Designing a minibinder for GreA

The target is transcription elongation factor GreA from Pseudomonadota.

Target sequence: MVDDFRTLITPEGLARFQQELRQLQEERRQVCAIVSWAAGNGDRSENGDYIYNKQRLRQIDRRCDWLARRLENATVVRPEHQTAQGRVRFGSTVTYIDEDDRSHRIRIVGYDEADMQRGEISIGSPVARALMGKTAGAGVEVETPQGVKSLDIEEVS

Starting binder, a 65-residue miniprotein: SKTRAQREADEMLDKLVDYLLHTPNGPEHRPDLEEIYRVYRDYLRERGLEEQEARLEKIINFFRR

Co-folded model of the target and the binder:
């Protein structure tokens, strides 16, 4: 039974989701006004603004619902409050070397907040799962479609 | 030796494996995985890259587990 790492989030990820929710709620008010005005004027199926704004409203509501649930169930993990002492944990930045001598620098973050352009990977990914609990200097094995590959951890911060 | 098209497709598949190893997996992500499969498969089929298409199937099946 895998308990709850889907609820983990960084403070930065939490702030980004909170901001997104606020922005969508503001947009929702504007879209609702347009839809209500168009419906009251009988401009339903033939009005591009009505159709577009109904679709946008549905998109907003779906995303807001998801964000609200994610935020309600969030477990915020502050890296400075962890006493991992050099072990890989949620929020750690890890530098590892693969079998091709390529260096990778990544940060382990929550399920839905990871952005690879920021060098982030989700705690639920195969690489992150293999790195969890390890220390610098450790060799780590990851199953891949081409077989088991070794990663060498150079640095944990 | 491999043609240029074969080498480029193999590099593309190497990057796909790396991406999938750094991305969350599980049943809730299956629709995204299937979309990836369809896009890559169609690209490879259109170019007659049968060996790379077979490789793609092995990759996708591994992450379907």
């Amino acid at each position: 039974m895998v308990d709850d790492f889907r609820t983990l989030i960084t403070p930065e990820g939490l702030a980004r989701f909170q901001q997104e929710l606020r922005q969508l709620q503001e947009e929702r008010r504007q879209v609702c006004a347009i839809v209500s005005w168009a419906a009251g004027n009988g401009d339903r199926s033939e009005n591009g603004d009505y159709i577009y704004n109904k679709q946008r409203l549905r998109q907003i509501d779906r995303r807001c619902d998801w964000l609200a649930r994610r935020l309600e169930n969030a477990t915020v993990v502050r890296p400075e409050h962890q006493t991992a002492q050099g072990r890989v944990r949620f929020g750690s930045t890890v530098t590892y070397i693969d079998e091709d001598d390529r260096s990778h620098r990544i940060r382990i973050v929550g399920y839905d907040e990871a952005d690879m352009q920021r060098g982030e990977i989700s705690i639920g990914s195969p690489v992150a799962r293999a790195l969890m609990g390890k220390t610098a200097g450790a060799g780590v094995e990851v199953e891949t479609p081409q077989g088991v590959k070794s990663l060498d951890i150079e640095e944990v911060s | 030796s491999k043609t240029r098209a074969q080498r480029e497709a193999d590099e593309m598949l190497d990057k796909l494996v790396d991406y999938l190893l750094h991305t969350p997996n599980g049943p809730e992500h299956r629709p995204d995985l299937e979309e990836i499969y369809r896009v890559y498969r169609d690209y490879l089929r259109e170019r007659g890259l049968e060996e790379q298409e077979a490789r793609l199937e092995k990759i996708i099946n591994f992450f379907r587990r």

All structures and binding outcomes here come from computer predictions of the complex, and none has been measured.

Problem: Are the binder mutations D18E and F62Y predicted to strengthen or weaken the complex with the target?

Solution: They weaken it in the model. In the starting binder, D18 on the first helix has no lasting hold on GreA, while F62 on the third lies against target E143, T144 and P145. The variant lengthens the acid and adds a hydroxyl to the ring. It cannot be placed reliably, so the cause is unclear, and the starting binder remains the working design.

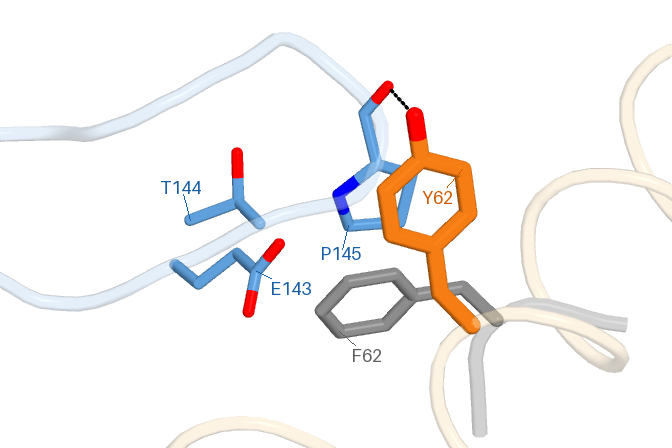
F62Y is shown with target E143, T144 and P145, with the old side chain gray, the new one orange and target residues blue. The close-ups each come from a single predicted structure, whose polar contacts are dashed; the description keeps to bonds found in a majority of the models.

Problem: If L21E and F63G were adopted, would they be worth keeping for binding?

Solution: No, predicted binding declines sharply. Binder L21, on the first helix, rests against target P126 and T144 and forms a backbone hydrogen bond with V127. Binder F63, on the third, covers target P145. Adding a charge at one nonpolar contact and removing the side chain at another may explain why no dependable complex emerges.

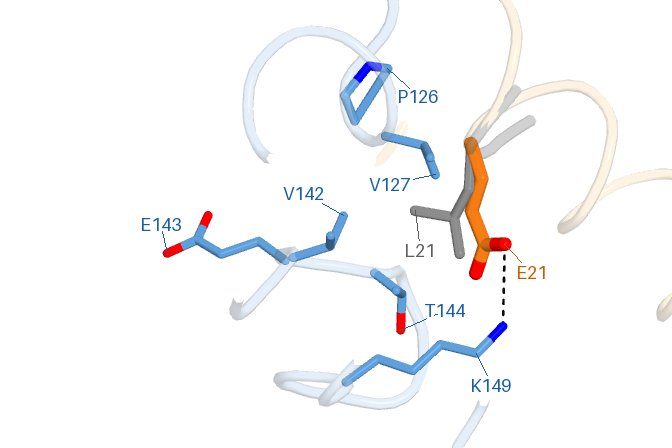
L21E is shown with target P126, V127 and T144.

Problem: Is predicted binding gained or reduced with L21F and E28N?

Solution: Greatly reduced, and the binder's position becomes uncertain. Phenylalanine is hydrophobic like leucine, but may fit poorly beside target P126 and T144. In the binder's loop, neutral asparagine cannot reproduce the salt bridge from E28 to target R6. Either change could be responsible.

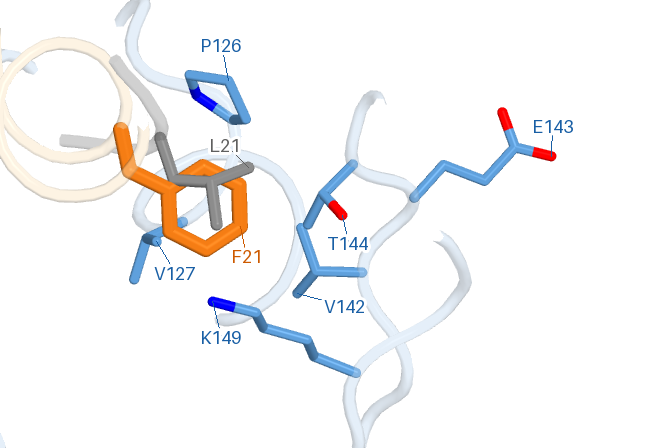
L21F is shown with target P126, V127 and T144.

Problem: In short, what is the expected effect of F62A and F63W on binding?

Solution: They are expected to diminish it greatly. Both original phenylalanines meet target P145, and F62 also reaches E143 and T144. No trustworthy arrangement is found for the variant, which suggests that a larger ring at 63 does not make up for a missing one at 62.

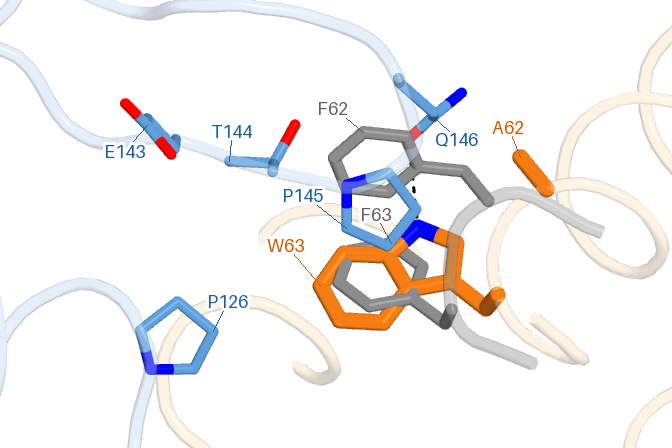
F62A and F63W are shown with target E143, T144 and P145.

Problem: Comment on whether D18F and E35R favor or disfavor binding.

Solution: They favor it in the prediction. Where binder D18 had no persistent contact, F18 settles against target H104 and M116, whose ring and flexible thioether suit an aromatic neighbor. Position 35, on the second helix, stays out of regular contact with either residue. F18 is therefore the likelier contributor, though the two are not tested apart. Both enter the working design.

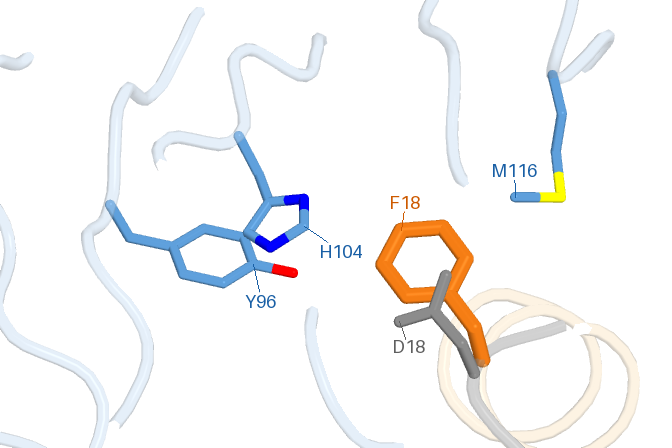
D18F is shown with target Y96, H104 and M116.

Problem: Do L21A and T23I strengthen or weaken the modelled complex?

Solution: They weaken it severely, leaving no reliable placement. Alanine removes most of the side chain that binder L21 lays against target P126 and T144. Isoleucine takes away the hydroxyl of T23, which grazes target G124, S125 and P126 from the end of the first helix. Lost leucine packing is a plausible cause, but T23I may contribute.

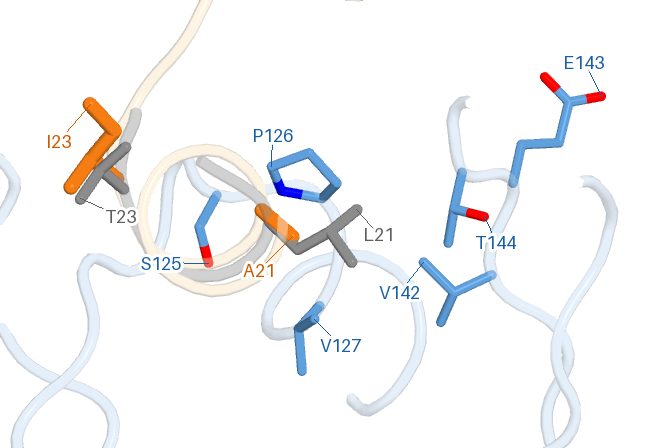
L21A and T23I are shown with target S125, P126, V127 and T144.

Problem: Would V17A and L20F, both on the first helix, be worth keeping?

Solution: No, computed binding declines. Binder V17 leans on target P145, and the shorter alanine loses that contact. F20 only skims target P126, as L20 did, so its extra bulk appears to offer nothing in return. The working design is unchanged.

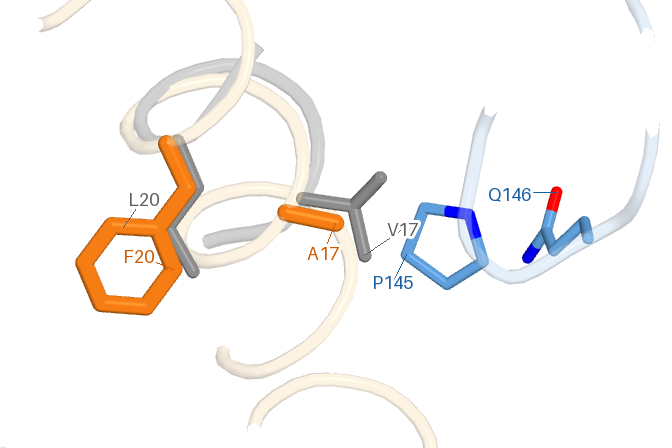
V17A and L20F are shown with target P145 and Q146.

Problem: Is binding expected to be gained or reduced with E28D and F62Y?

Solution: Reduced, by a wide margin. In the working design, E28 forms a salt bridge with target R6 and a hydrogen bond to target Y111. Aspartate keeps the charge but may be too short to reach them. With no credible complex to inspect, this cannot be separated from the effect of tyrosine beside target E143 to P145.

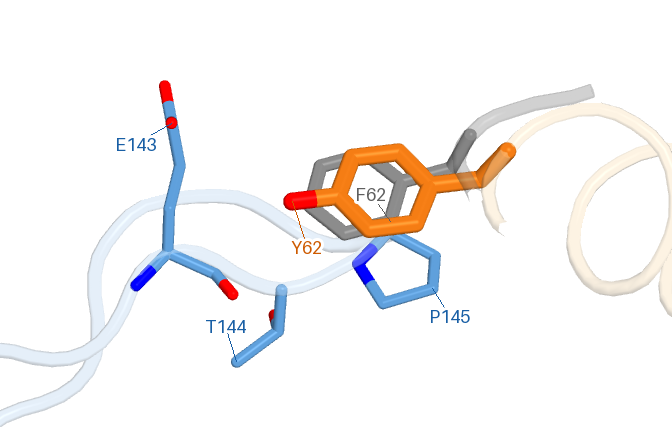
F62Y is shown with target E143, T144 and P145.

Problem: What effect are L20I and L21V expected to have on binding?

Solution: They are expected to diminish it greatly, and the binder finds no convincing position. L20 only brushes target P126, whereas L21 sits firmly against P126 and T144. Both replacements branch close to the backbone, which suits a helix less well, and valine is also shorter. Hydrophobic character alone seems insufficient here.

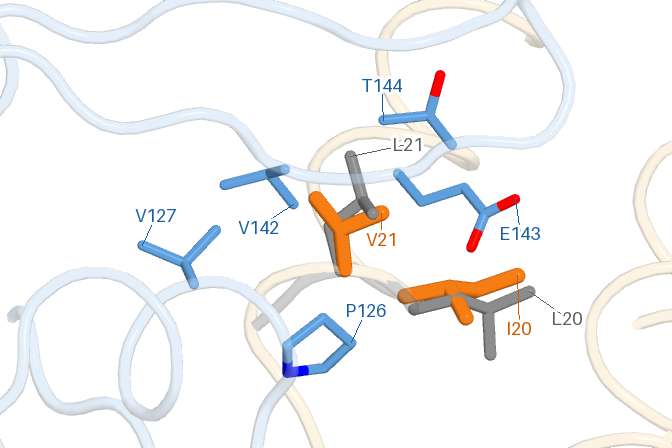
L20I and L21V are shown with target P126, V127 and T144.

Problem: Comment on whether L21R and I59L favor or disfavor binding.

Solution: They strongly disfavor it in the model, which yields no secure arrangement. Arginine brings a long, charged side chain to the leucine's place beside target P126 and T144. I59L is chemically milder, reshaping a third-helix contact with target P145. The arginine is the more natural suspect, though this remains an inference.

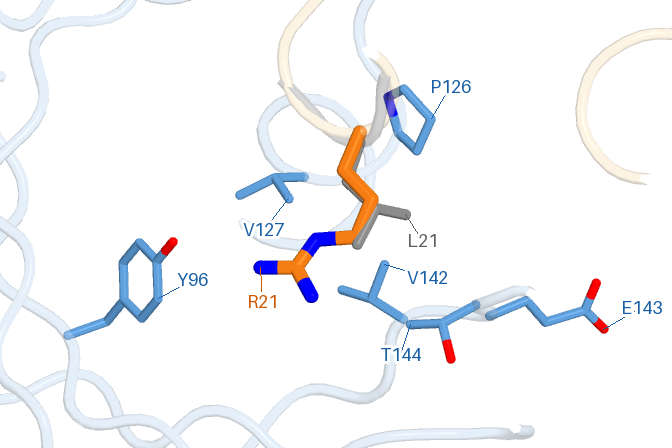
L21R is shown with target P126, V127 and T144.

Problem: Are V17A and P24Y predicted to strengthen or weaken the complex?

Solution: They strengthen it greatly, although both positions now make lighter contact. A17 just grazes target P145. In the binder's loop, P24 lay against target Y111 and S122, whereas Y24 skims G124, S125 and P126.

The gains appear nearby: the backbone of binder H22 now hydrogen-bonds with the backbone of target S122 and with S125, and binder T23 meets target M116. Removing the rigid proline may let this stretch settle closer. V17A lost ground when paired with L20F, which points toward P24Y without isolating it. Both join the working design.

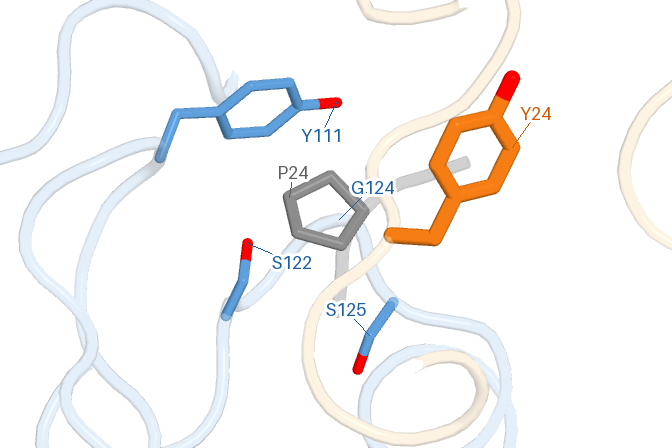
P24Y is shown with target Y111, S122, G124 and S125.

Problem: If T23D and R55Y were adopted, would they be worth keeping?

Solution: No, predicted binding falls steeply. Binder D23 gives up the threonine's contact with target M116 and only brushes A114, S122 and S125. On the third helix, Y55 hydrogen-bonds to target Q146, which R55 merely grazed. That gain does not rescue the variant, perhaps because a carboxylate is a poor neighbor for methionine.

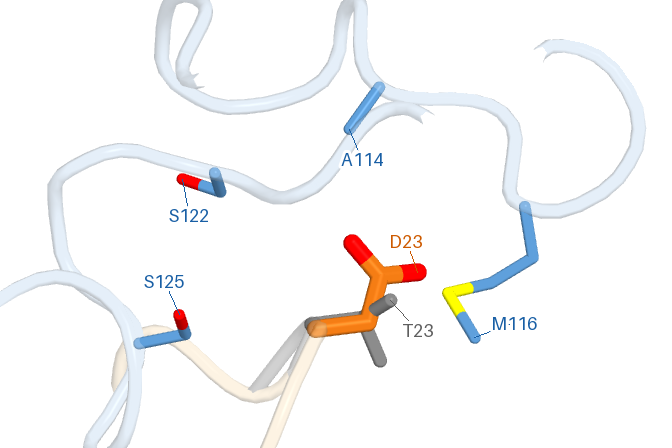
T23D is shown with target A114, M116, S122 and S125.

Problem: Is computed binding gained or reduced with D14Y and F63L?

Solution: Much reduced, with no dependable placement. Binder D14, on the first helix, has only a glancing contact with target Q146, while F63 covers target P145. Aromatic rings often stack well on proline, and leucine may be an inadequate substitute, although the bulky Y14 could also interfere.

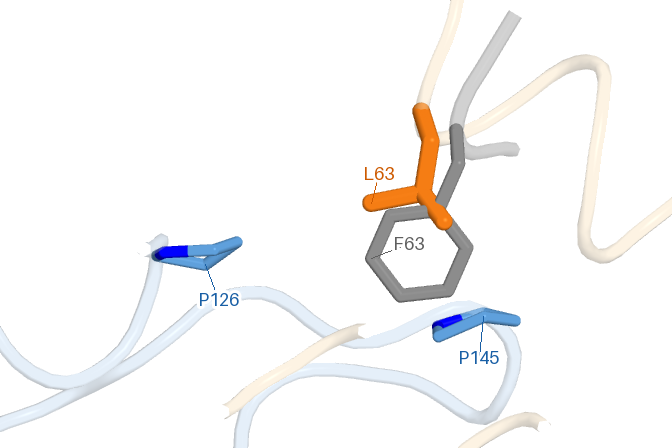
F63L is shown with target P126 and P145.

Problem: Briefly, what is the expected effect of N25Y and F62Y?

Solution: They are expected to have little or no effect. Binder loop residue N25 touches target Y111 and hydrogen-bonds to S122. Y25 loses that bond but spreads across Y111, D112 and G124. Binder Y62 keeps the phenylalanine's contacts and adds a hydrogen bond to the backbone of target E143. Gains and losses may cancel, and tyrosine at 62 can evidently be accommodated in this setting. Neither mutation is carried forward.

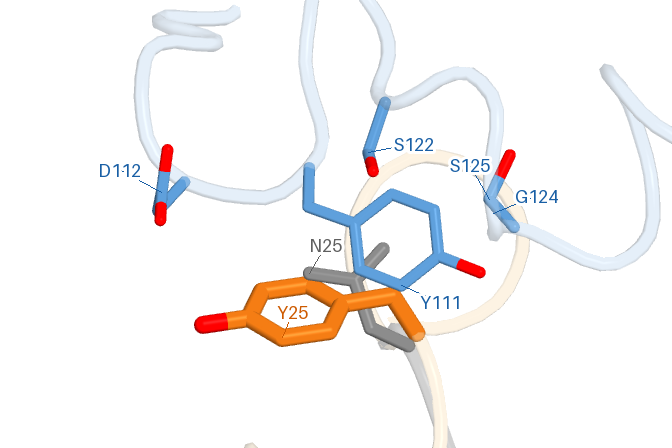
N25Y is shown with target Y111, D112, S122 and G124.

Problem: Comment on whether F18D and L20I favor or disfavor binding.

Solution: They disfavor it in the prediction. Returning binder position 18 to aspartate trades the ring's packing against target H104 and M116 for a faint touch on M116. I20 skims target P126 just as leucine did. This supports the value of F18, though L20I may share the cost.

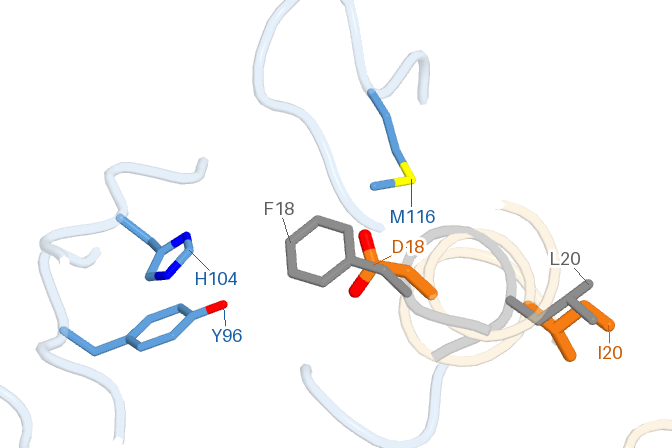
F18D and L20I are shown with target Y96, H104 and M116.

Problem: Do L21I and E28R strengthen or weaken the modelled complex?

Solution: They weaken it greatly. Binder I21 preserves the contacts with target P126 and T144 and the backbone bond to V127, and also rests against V127. Binder R28 still touches target R6, but the salt bridge gives way to two positive charges side by side. Repulsion is the more evident explanation, though isoleucine is not tested alone.

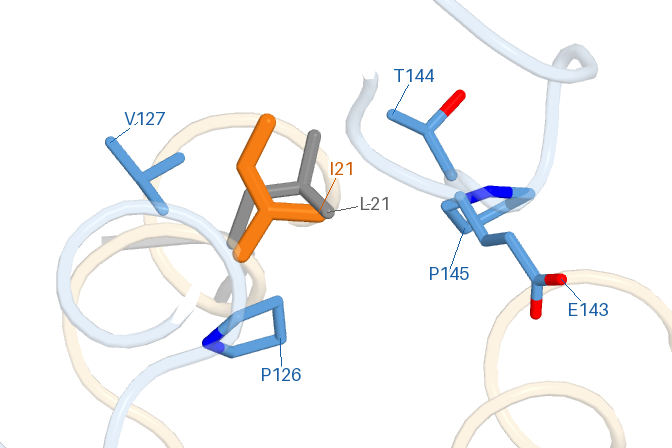
L21I is shown with target P126, V127 and T144.

Problem: Would L21V and F63R be worth keeping for binding?

Solution: No, expected binding drops sharply, and the complex cannot be modelled with confidence. Valine shortens the binder's reach toward target P126 and T144, while arginine replaces the ring over target P145 with a flexible, charged chain. Both changes plausibly erode nonpolar packing.

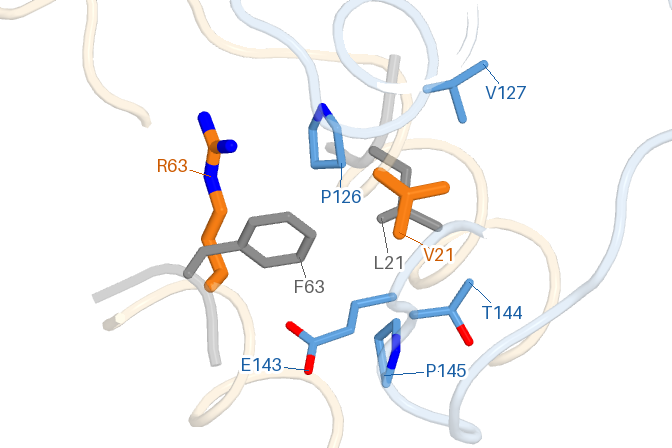
L21V and F63R are shown with target P126, T144 and P145.

Problem: Is predicted binding gained or reduced with H22Q and N25T?

Solution: Greatly reduced. Binder Q22 still meets target M116 and I121 and keeps its backbone bond to S125, but loses the histidine's hydrogen bond to Y96, contact with V127 and backbone pairing with S122. Binder T25 touches target Y111 and G124 without the asparagine's bond to S122. Binder F18 also slips off target M116, suggesting that these neighboring contacts depend on one another.

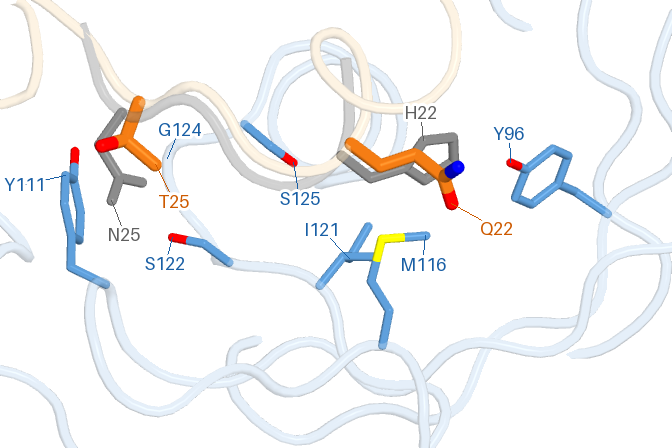
H22Q and N25T are shown with target Y96, Y111, M116, I121 and S122.

The best design overall carries V17A, D18F, P24Y and E35R. It is predicted to bind far better than the starting binder, and its interface is modelled with confidence.

Final sequence: SKTRAQREADEMLDKLAFYLLHTYNGPEHRPDLERIYRVYRDYLRERGLEEQEARLEKIINFFRR

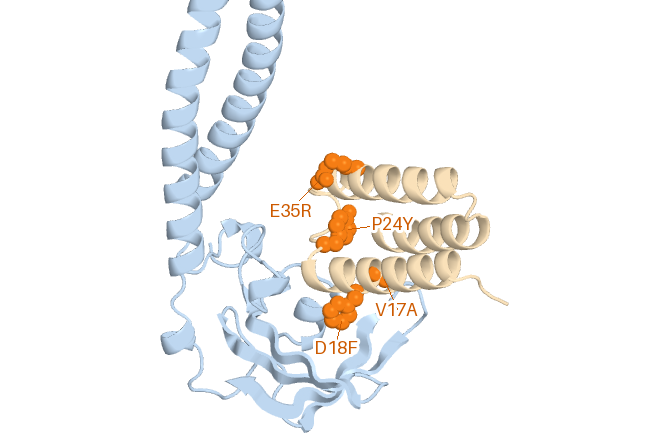
The final complex is shown with the target pale blue, the binder pale orange and the side chains that differ from the start as orange spheres.

Against GreA, the predictions favor a first helix with an aromatic F18 beside target H104 and M116, Y19 and an uncharged T23 against M116, and leucine at 21 against P126 and T144. They favor histidine at 22, which bonds to target Y96 and fits among M116, I121 and V127, with the binder's backbone close enough to bond to S122, S125 and V127.

In the binder's loop, they favor tyrosine over proline at 24, possibly for backbone freedom, asparagine at 25 to bond with target S122, and glutamate at 28 to pair with target R6. On the third helix, hydrophobic I59 and aromatic F62 and F63 gather around target P145, with tyrosine apparently tolerable at 62.

Because every mutation is tested with a partner, these preferences are inferences. The predictions argue against replacing L21, H22 or F63, removing the ring at 18 or 62, putting an acid at 23, and shortening, neutralizing or reversing the acid at 28.